Mutating a minibinder against an AsnC family transcriptional regulator

The target is an AsnC family transcriptional regulator from Alphaproteobacteria.

Target sequence: MDVYDQRILRSIQEVADLTHAELAERVHLSPSQCARRLDRLRAAGYIERTVAILNRERLGLDVLAHVLISLQAHEGAQNDAFRRFINDAPEVLESYMQSGDADLLMKVAVRDLEALAEFIDRLIKVSGGLAALRSYIVLRSIKTVSA

Starting binder sequence: DDLYDRFKDDPLMRRLVRQMVRLLERSKSKKAKKQLKELKKYVKEGDKEKILKLWINFDVDFN

Backbone model:
Amino acid sequence: MDVYDQRILRSIQEVADLTHAELAERVHLSPSQCARRLDRLRAAGYIERTVAILNRERLGLDVLAHVLISLQAHEGAQNDAFRRFINDAPEVLESYMQSGDADLLMKVAVRDLEALAEFIDRLIKVSGGLAALRSYIVLRSIKTVSA
Amino acid sequence: DDLYDRFKDDPLMRRLVRQMVRLLERSKSKKAKKQLKELKKYVKEGDKEKILKLWINFDVDFN
């Protein structure tokens, strides 16, 4: 990993669909050097995956919420079913098991408040036993740095 | 329950009230009992704005 590799990674993190020629201008290399370095960086695992960041407003996903839950039981088959539900739910953009007062944080995107309420109902049913639930609407995003 | 009849022509508001009532009734805390009384008051008044504010800041402990 040299300085040119770092410039390539920074550039594609900002704009992933640059041509090799466009990238070469940004990092002061030839297009062929950029291609070879990209291949090596991908093969070495520095670029885990490439994804599109979608415009949720244009897709009609007007509500973004943080849902935090605390579970009554931290182990067992019910907890496994709950994790599978979260993994499979298209509404859930991110989900984390975490330290603190809440066991789990979810970032949820839905079309409207009715859909959020419906998602919460399904979440409660599949959980089998919540100790606490908190749901907070995101009023605006200030900075997002990842997909 | 008659709590839902106030908003029979507003399916969203009915869903939000129903959800909050179910969640608050599962809790035995004094806090949840107070929140339920406030919710019932806002429903009787037809105060959709206050009901929505309760829902978007919803926080319940079930113990």

The structures and the effect of every mutation are computed predictions, not measurements.

1. Problem: Is Ile56Lys, in the binder's third helix, harmful or helpful to predicted binding? Solution: Harmful, apparently. A branched hydrophobic side chain becomes long and positively charged. Neither version has a reliable placement on the target, so contacts cannot explain the loss. The starting sequence remains our working design.

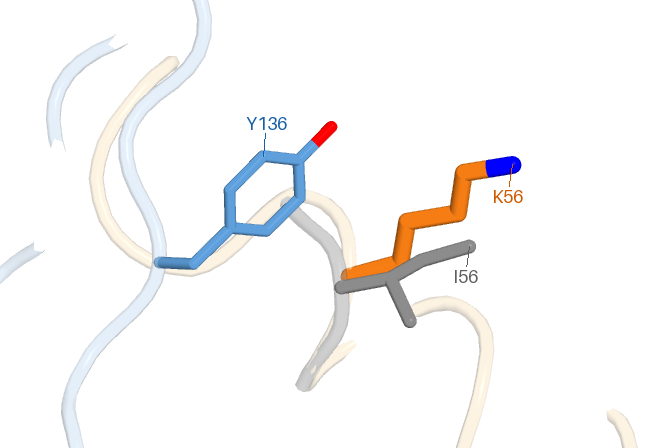
Ile56Lys near target Tyr136, with the old binder laid onto the new pose, the old side chain gray, the new one orange and target residues blue. These views use one predicted model apiece and draw its polar contacts as dashes; a bond that most other predictions lack is treated as absent in the text.

2. Problem: Is the Ile56Phe variant predicted to be a stronger binder? Solution: No, a weaker one. This mutation keeps the position hydrophobic but adds an aromatic ring. Hydrophobicity alone may not be enough here, although with the placement still uncertain, that is only a guess.

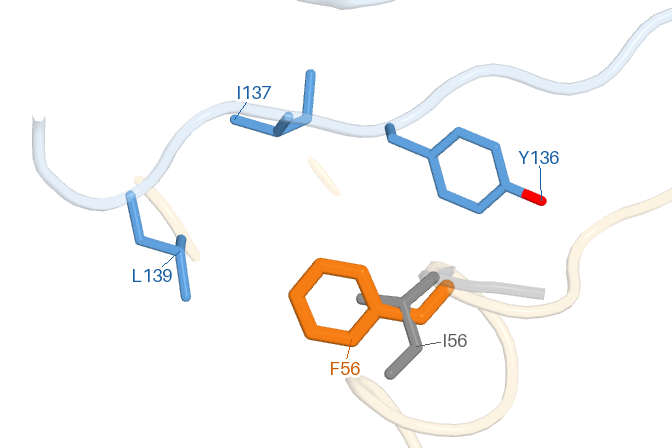
Ile56Phe with target Tyr136, Ile137 and Leu139, the old binder overlaid on the new pose.

3. Problem: Would we regret ordering Phe58Thr, in the binder's strand? Solution: Probably; predicted binding gets worse. Threonine generally suits strands, but it offers much less hydrophobic surface than phenylalanine. We have no dependable contacts to tell us whether that is the cause, and Phe58 stays.

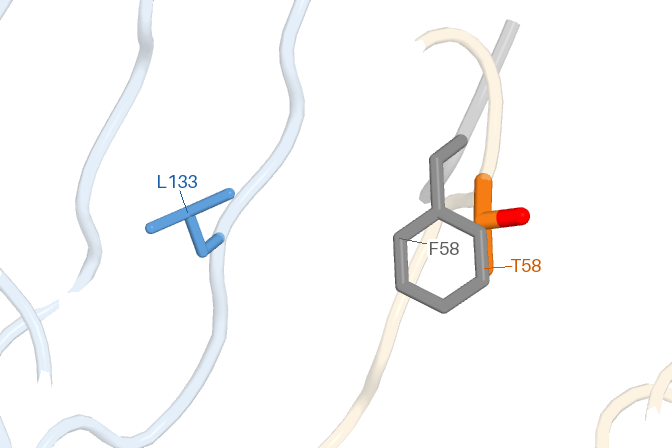
Phe58Thr beside target Leu133.

4. Problem: Does Leu16Phe, in the binder's first helix, harm or help? Solution: It harms predicted binding. The ring is bulkier and more rigid than leucine and may be harder to accommodate, but neither complex is modelled with enough certainty to show this.

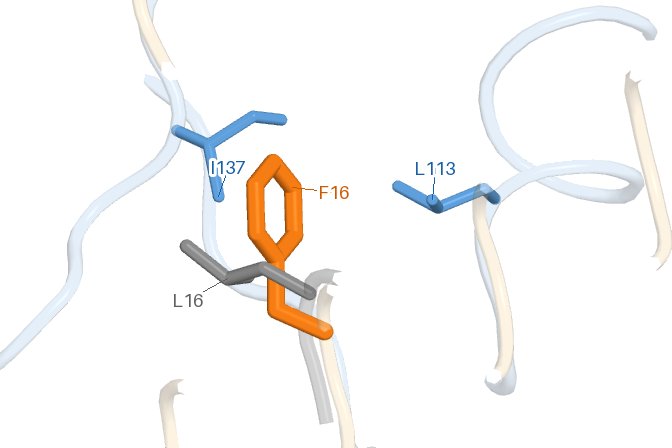
Leu16Phe with target Leu113 and Ile137, the old binder overlaid on the new pose.

5. Problem: Does Ile56Val/Phe62Ser make a stronger binder? Solution: No, it is predicted to be weaker. Both side chains shrink, one in the third helix and one in the loop at the binder's end. Without a trustworthy arrangement or separate tests, we cannot divide the blame. We keep the starting sequence.

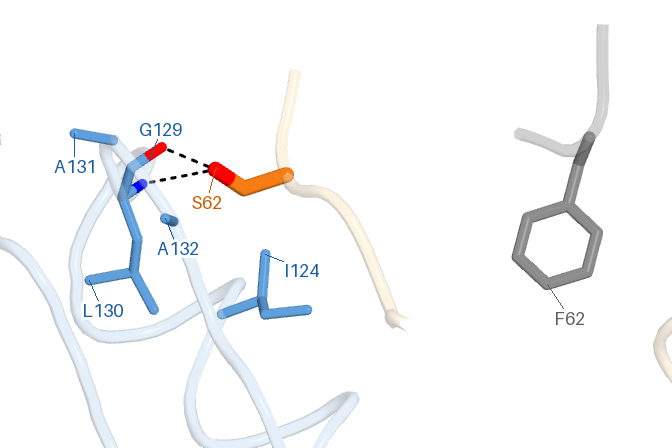
Phe62Ser with target Ile124, Leu130, Ala131 and Ala132, the old binder overlaid on the new pose.

6. Problem: Is Asp59Ser, in the binder's strand, a mutation we would regret ordering? Solution: No, it improves predicted binding. The binder now takes a well-defined position, with Ser59 hydrogen bonding to target Arg134 and resting against it. We might have expected aspartate to suit arginine, but a small, neutral hydroxyl perhaps fits this spot more easily. Asp59Ser enters the working design.

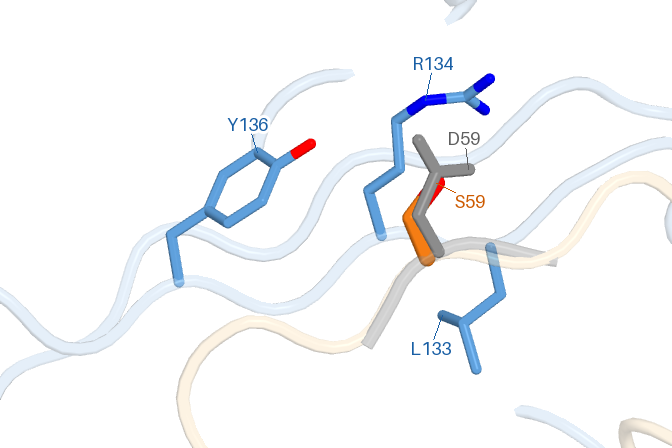
Asp59Ser with target Leu133, Arg134 and Tyr136.

7. Problem: Is Val60Ile/Phe62Trp harmful or helpful? Solution: Very harmful, by the prediction. In the working design, strand residue Val60 forms a backbone hydrogen bond with target Leu133. Binder Phe62 makes another with target Ala131 and lies along target residues Leu130 to Leu133. With both side chains enlarged, the binder loses its defined position. Crowding is plausible, though either mutation could be responsible.

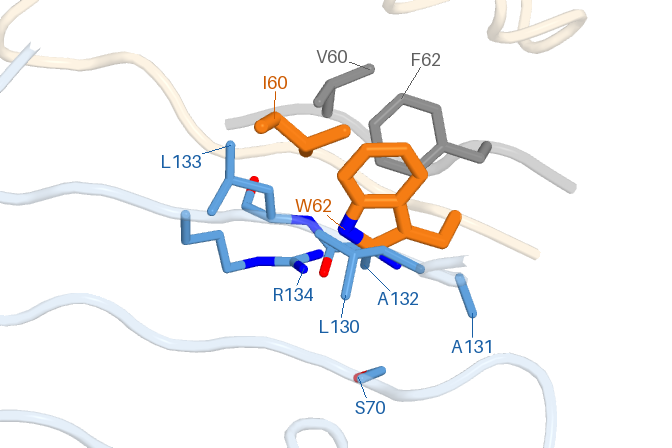
Val60Ile/Phe62Trp laid onto the earlier pose, with target Ser70 and Leu130 through Arg134.

8. Problem: Is the Trp55Ile variant a stronger binder? Solution: No, it is predicted to be far weaker. From the binder's third helix, Trp55 covers Leu113, Leu116 and Ala117 on a target helix, whereas the variant cannot be placed reliably. Isoleucine is hydrophobic too, so this nonpolar patch may call for the reach or flat face of a ring.

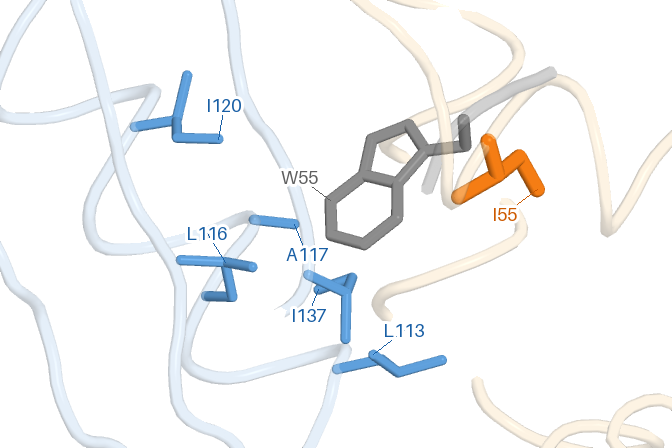
Trp55Ile laid onto the earlier pose, with target Leu113, Leu116 and Ala117.

9. Problem: Would we regret ordering Ile56Val/Asp61Ser? Solution: Probably; computed binding gets worse. Binder Ile56 leans on target Ile137 and shares a backbone hydrogen bond with it, while Asp61 in the binder's strand forms a salt bridge with target Arg134. The variant's placement is uncertain. Valine offers less packing surface and serine has no charge, so either could account for the decline.

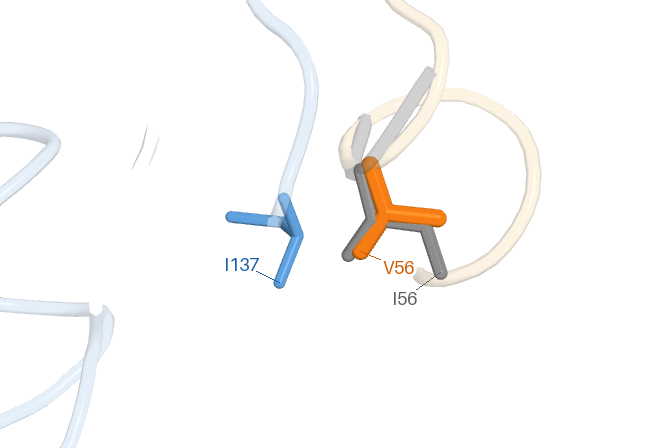
Ile56Val beside target Ile137.

10. Problem: Does Leu12Glu/Gln19Asn, in the binder's first helix, harm or help? Solution: It does great harm to predicted binding. Leu12 sits against target Leu113 and Glu114, while Gln19 hydrogen bonds to target Asp121 and the backbone of target Ala117. No clear binding arrangement survives the mutations. Glutamate might be repelled by target Glu114, and asparagine might fall short of glutamine's partners, but this step cannot separate the two.

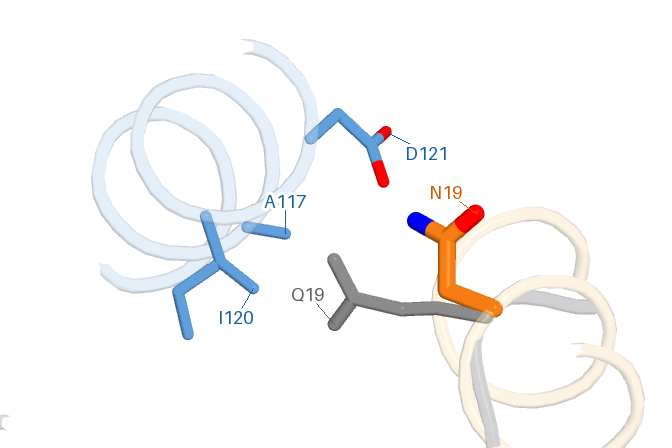
Gln19Asn laid onto the earlier pose, with target Ala117, Ile120 and Asp121.

11. Problem: With Ser59 now in the binder, does Ile56Lys give stronger binding? Solution: No, the prediction is far weaker. This time we know what is at stake: the packing and backbone hydrogen bond between binder Ile56 and target Ile137. Lysine could in principle keep that bond, but its charge probably suits the hydrophobic neighbor poorly, and the variant finds no convincing position.

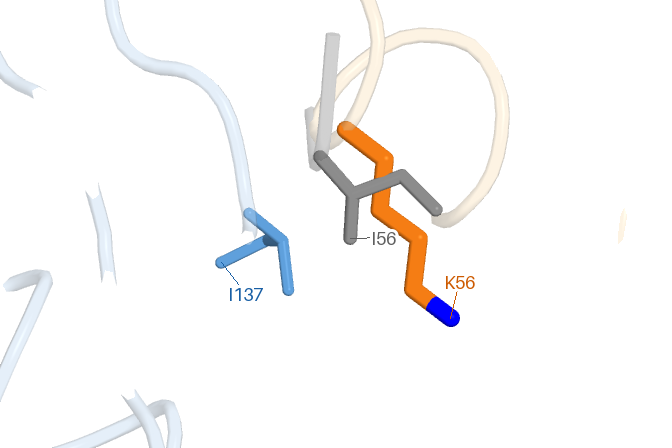
Ile56Lys laid onto the earlier pose, beside target Ile137.

12. Problem: Would we regret ordering Asn63Glu, at the binder's last residue? Solution: Not really; predicted binding is about the same. Both side chains hydrogen bond to target Gln72, and glutamate also touches target Ala131. The extra contact brings no evident benefit, perhaps because a chain end is mobile. The working design keeps Asn63.

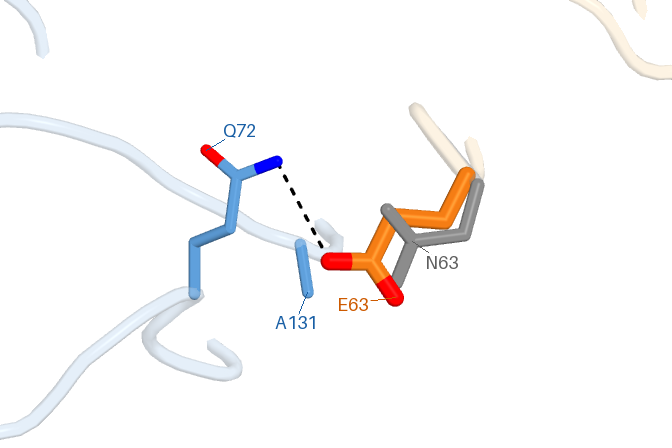
Asn63Glu with target Gln72 and Ala131.

13. Problem: Is Arg26Gln/Leu54Met harmful or helpful to predicted binding? Solution: Helpful, apparently. Arg26, in the binder's first helix, only grazes target Ile124, and Gln26 makes no consistent contact. Position 54, in the third helix, has no lasting contact with the target before or after. Binder Asn57 even loses its packing against target Tyr136, so the contacts do not explain the gain. Both mutations join Asp59Ser in the working design, and neither can be credited alone.

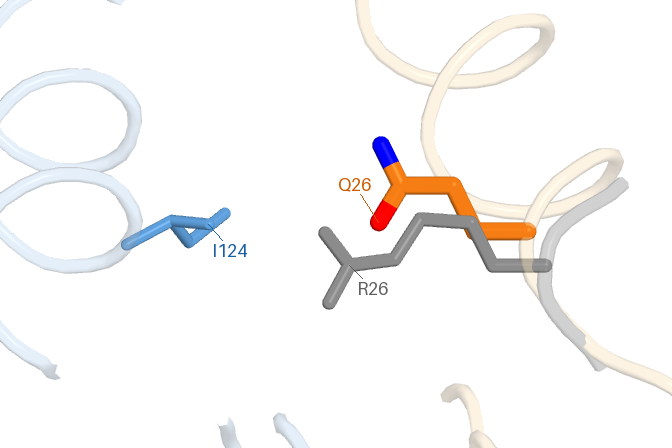
Arg26Gln near target Ile124.

14. Problem: Is the Trp55Tyr variant a stronger binder? Solution: Yes, it is predicted to be far stronger. Where tryptophan touches target Leu113, Leu116 and Ala117, tyrosine keeps only Leu113. Yet new packing appears elsewhere: binder Leu16 meets target Leu113, binder Gln19 meets target Ile120, and binder Asn57 regains target Tyr136. A smaller ring may let the binder settle more closely while keeping the aromatic face that isoleucine lacks in step 8. We carry Trp55Tyr forward.

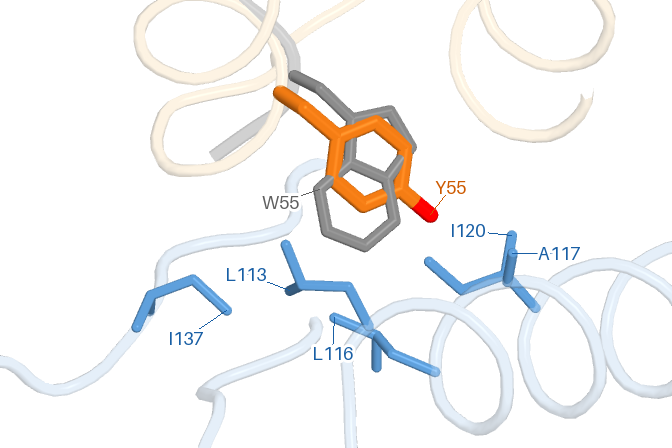
Trp55Tyr with target Leu113, Leu116, Ala117, Ile120 and Ile137.

15. Problem: Is Leu16Tyr/Arg22Tyr something we would regret ordering? Solution: Probably; predicted binding gets much worse. In the binder's first helix, Leu16 touches target Leu113 and Arg22 forms a salt bridge with target Asp121. The variant has no dependable placement. Tyrosine cannot replace arginine's charge, and a ring at position 16 may be too bulky, as step 4 also suggests. How much each matters is unresolved.

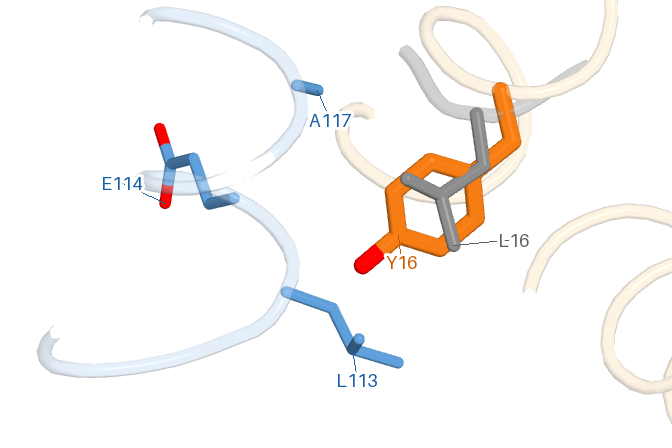
Leu16Tyr with target Leu113, Glu114 and Ala117.

16. Problem: Does Phe62Leu harm or help? Solution: It harms modelled binding. Leucine preserves the binder loop's backbone hydrogen bond with target Ala131 and its packing against target Leu130 and Ala131, but no longer reaches Ala132. Phenylalanine probably covers this stretch more fully, so it stays.

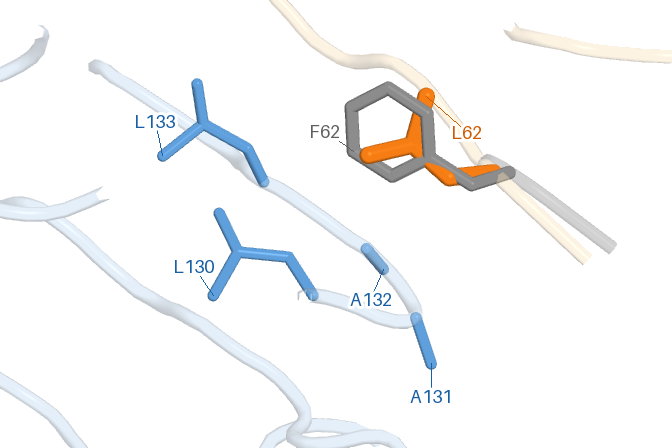
Phe62Leu with target Leu130, Ala131, Ala132 and Leu133.

17. Problem: Does Gln19Ile make a stronger binder? Solution: No, it is expected to be far weaker. Binder Gln19 rests against target Ala117 and Ile120 while hydrogen bonding to the Ala117 backbone and to target Asp121. Isoleucine's side chain can make neither bond, and the binder's position becomes uncertain. The site seems to need a polar group with enough reach, which would also fit step 10. Gln19 stays.

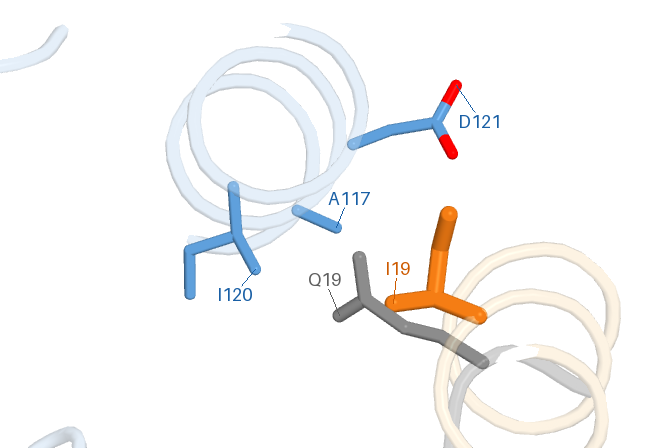
Gln19Ile with target Ala117, Ile120 and Asp121.

The best design overall is Arg26Gln/Leu54Met/Trp55Tyr/Asp59Ser, with a confidently modelled interface and far better predicted binding than the start.

Final binder sequence: DDLYDRFKDDPLMRRLVRQMVRLLEQSKSKKAKKQLKELKKYVKEGDKEKILKMYINFSVDFN

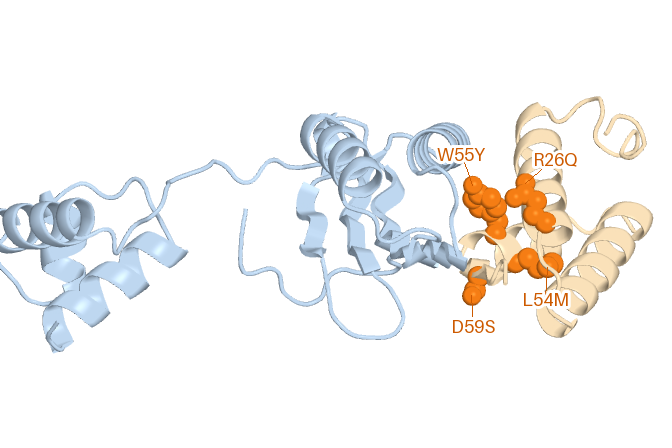
The final complex, with the target pale blue, the binder pale orange and the side chains that differ from the start as orange spheres.

What, then, does this target want from a binder? The predictions favor a segment that pairs with the target's strand, through backbone hydrogen bonds from binder Ile56, Phe58, Val60 and Phe62 to target Ile137, Ser135, Leu133 and Ala131, respectively. Side chains matter along this segment too: isoleucine is favored at 56, and phenylalanine at 58 and 62. Target Arg134 is met by a small, neutral serine at binder position 59 and a salt bridge from binder Asp61.

Against the target's helix, the predictions favor moderately sized side chains around target Leu113, supplied by binder Leu12, Leu16 and Tyr55, with tyrosine much preferred to tryptophan. Farther along, target Asp121 takes polar and positive partners in binder Gln19, Arg15 and Arg22, while binder Leu23 covers target Ile124. The case for Arg15 and Leu23 rests on modelled contacts alone.

In the binder, the predictions argue against isoleucine at 19 or 55, lysine or phenylalanine at 56, an aromatic ring at 16, and smaller replacements for Phe58 or Phe62. With less certainty, because the mutations come in pairs, they also disfavor adding an acid at 12, shortening Gln19 or Ile56, removing the charge at 22 or 61, and enlarging Val60 and Phe62 together.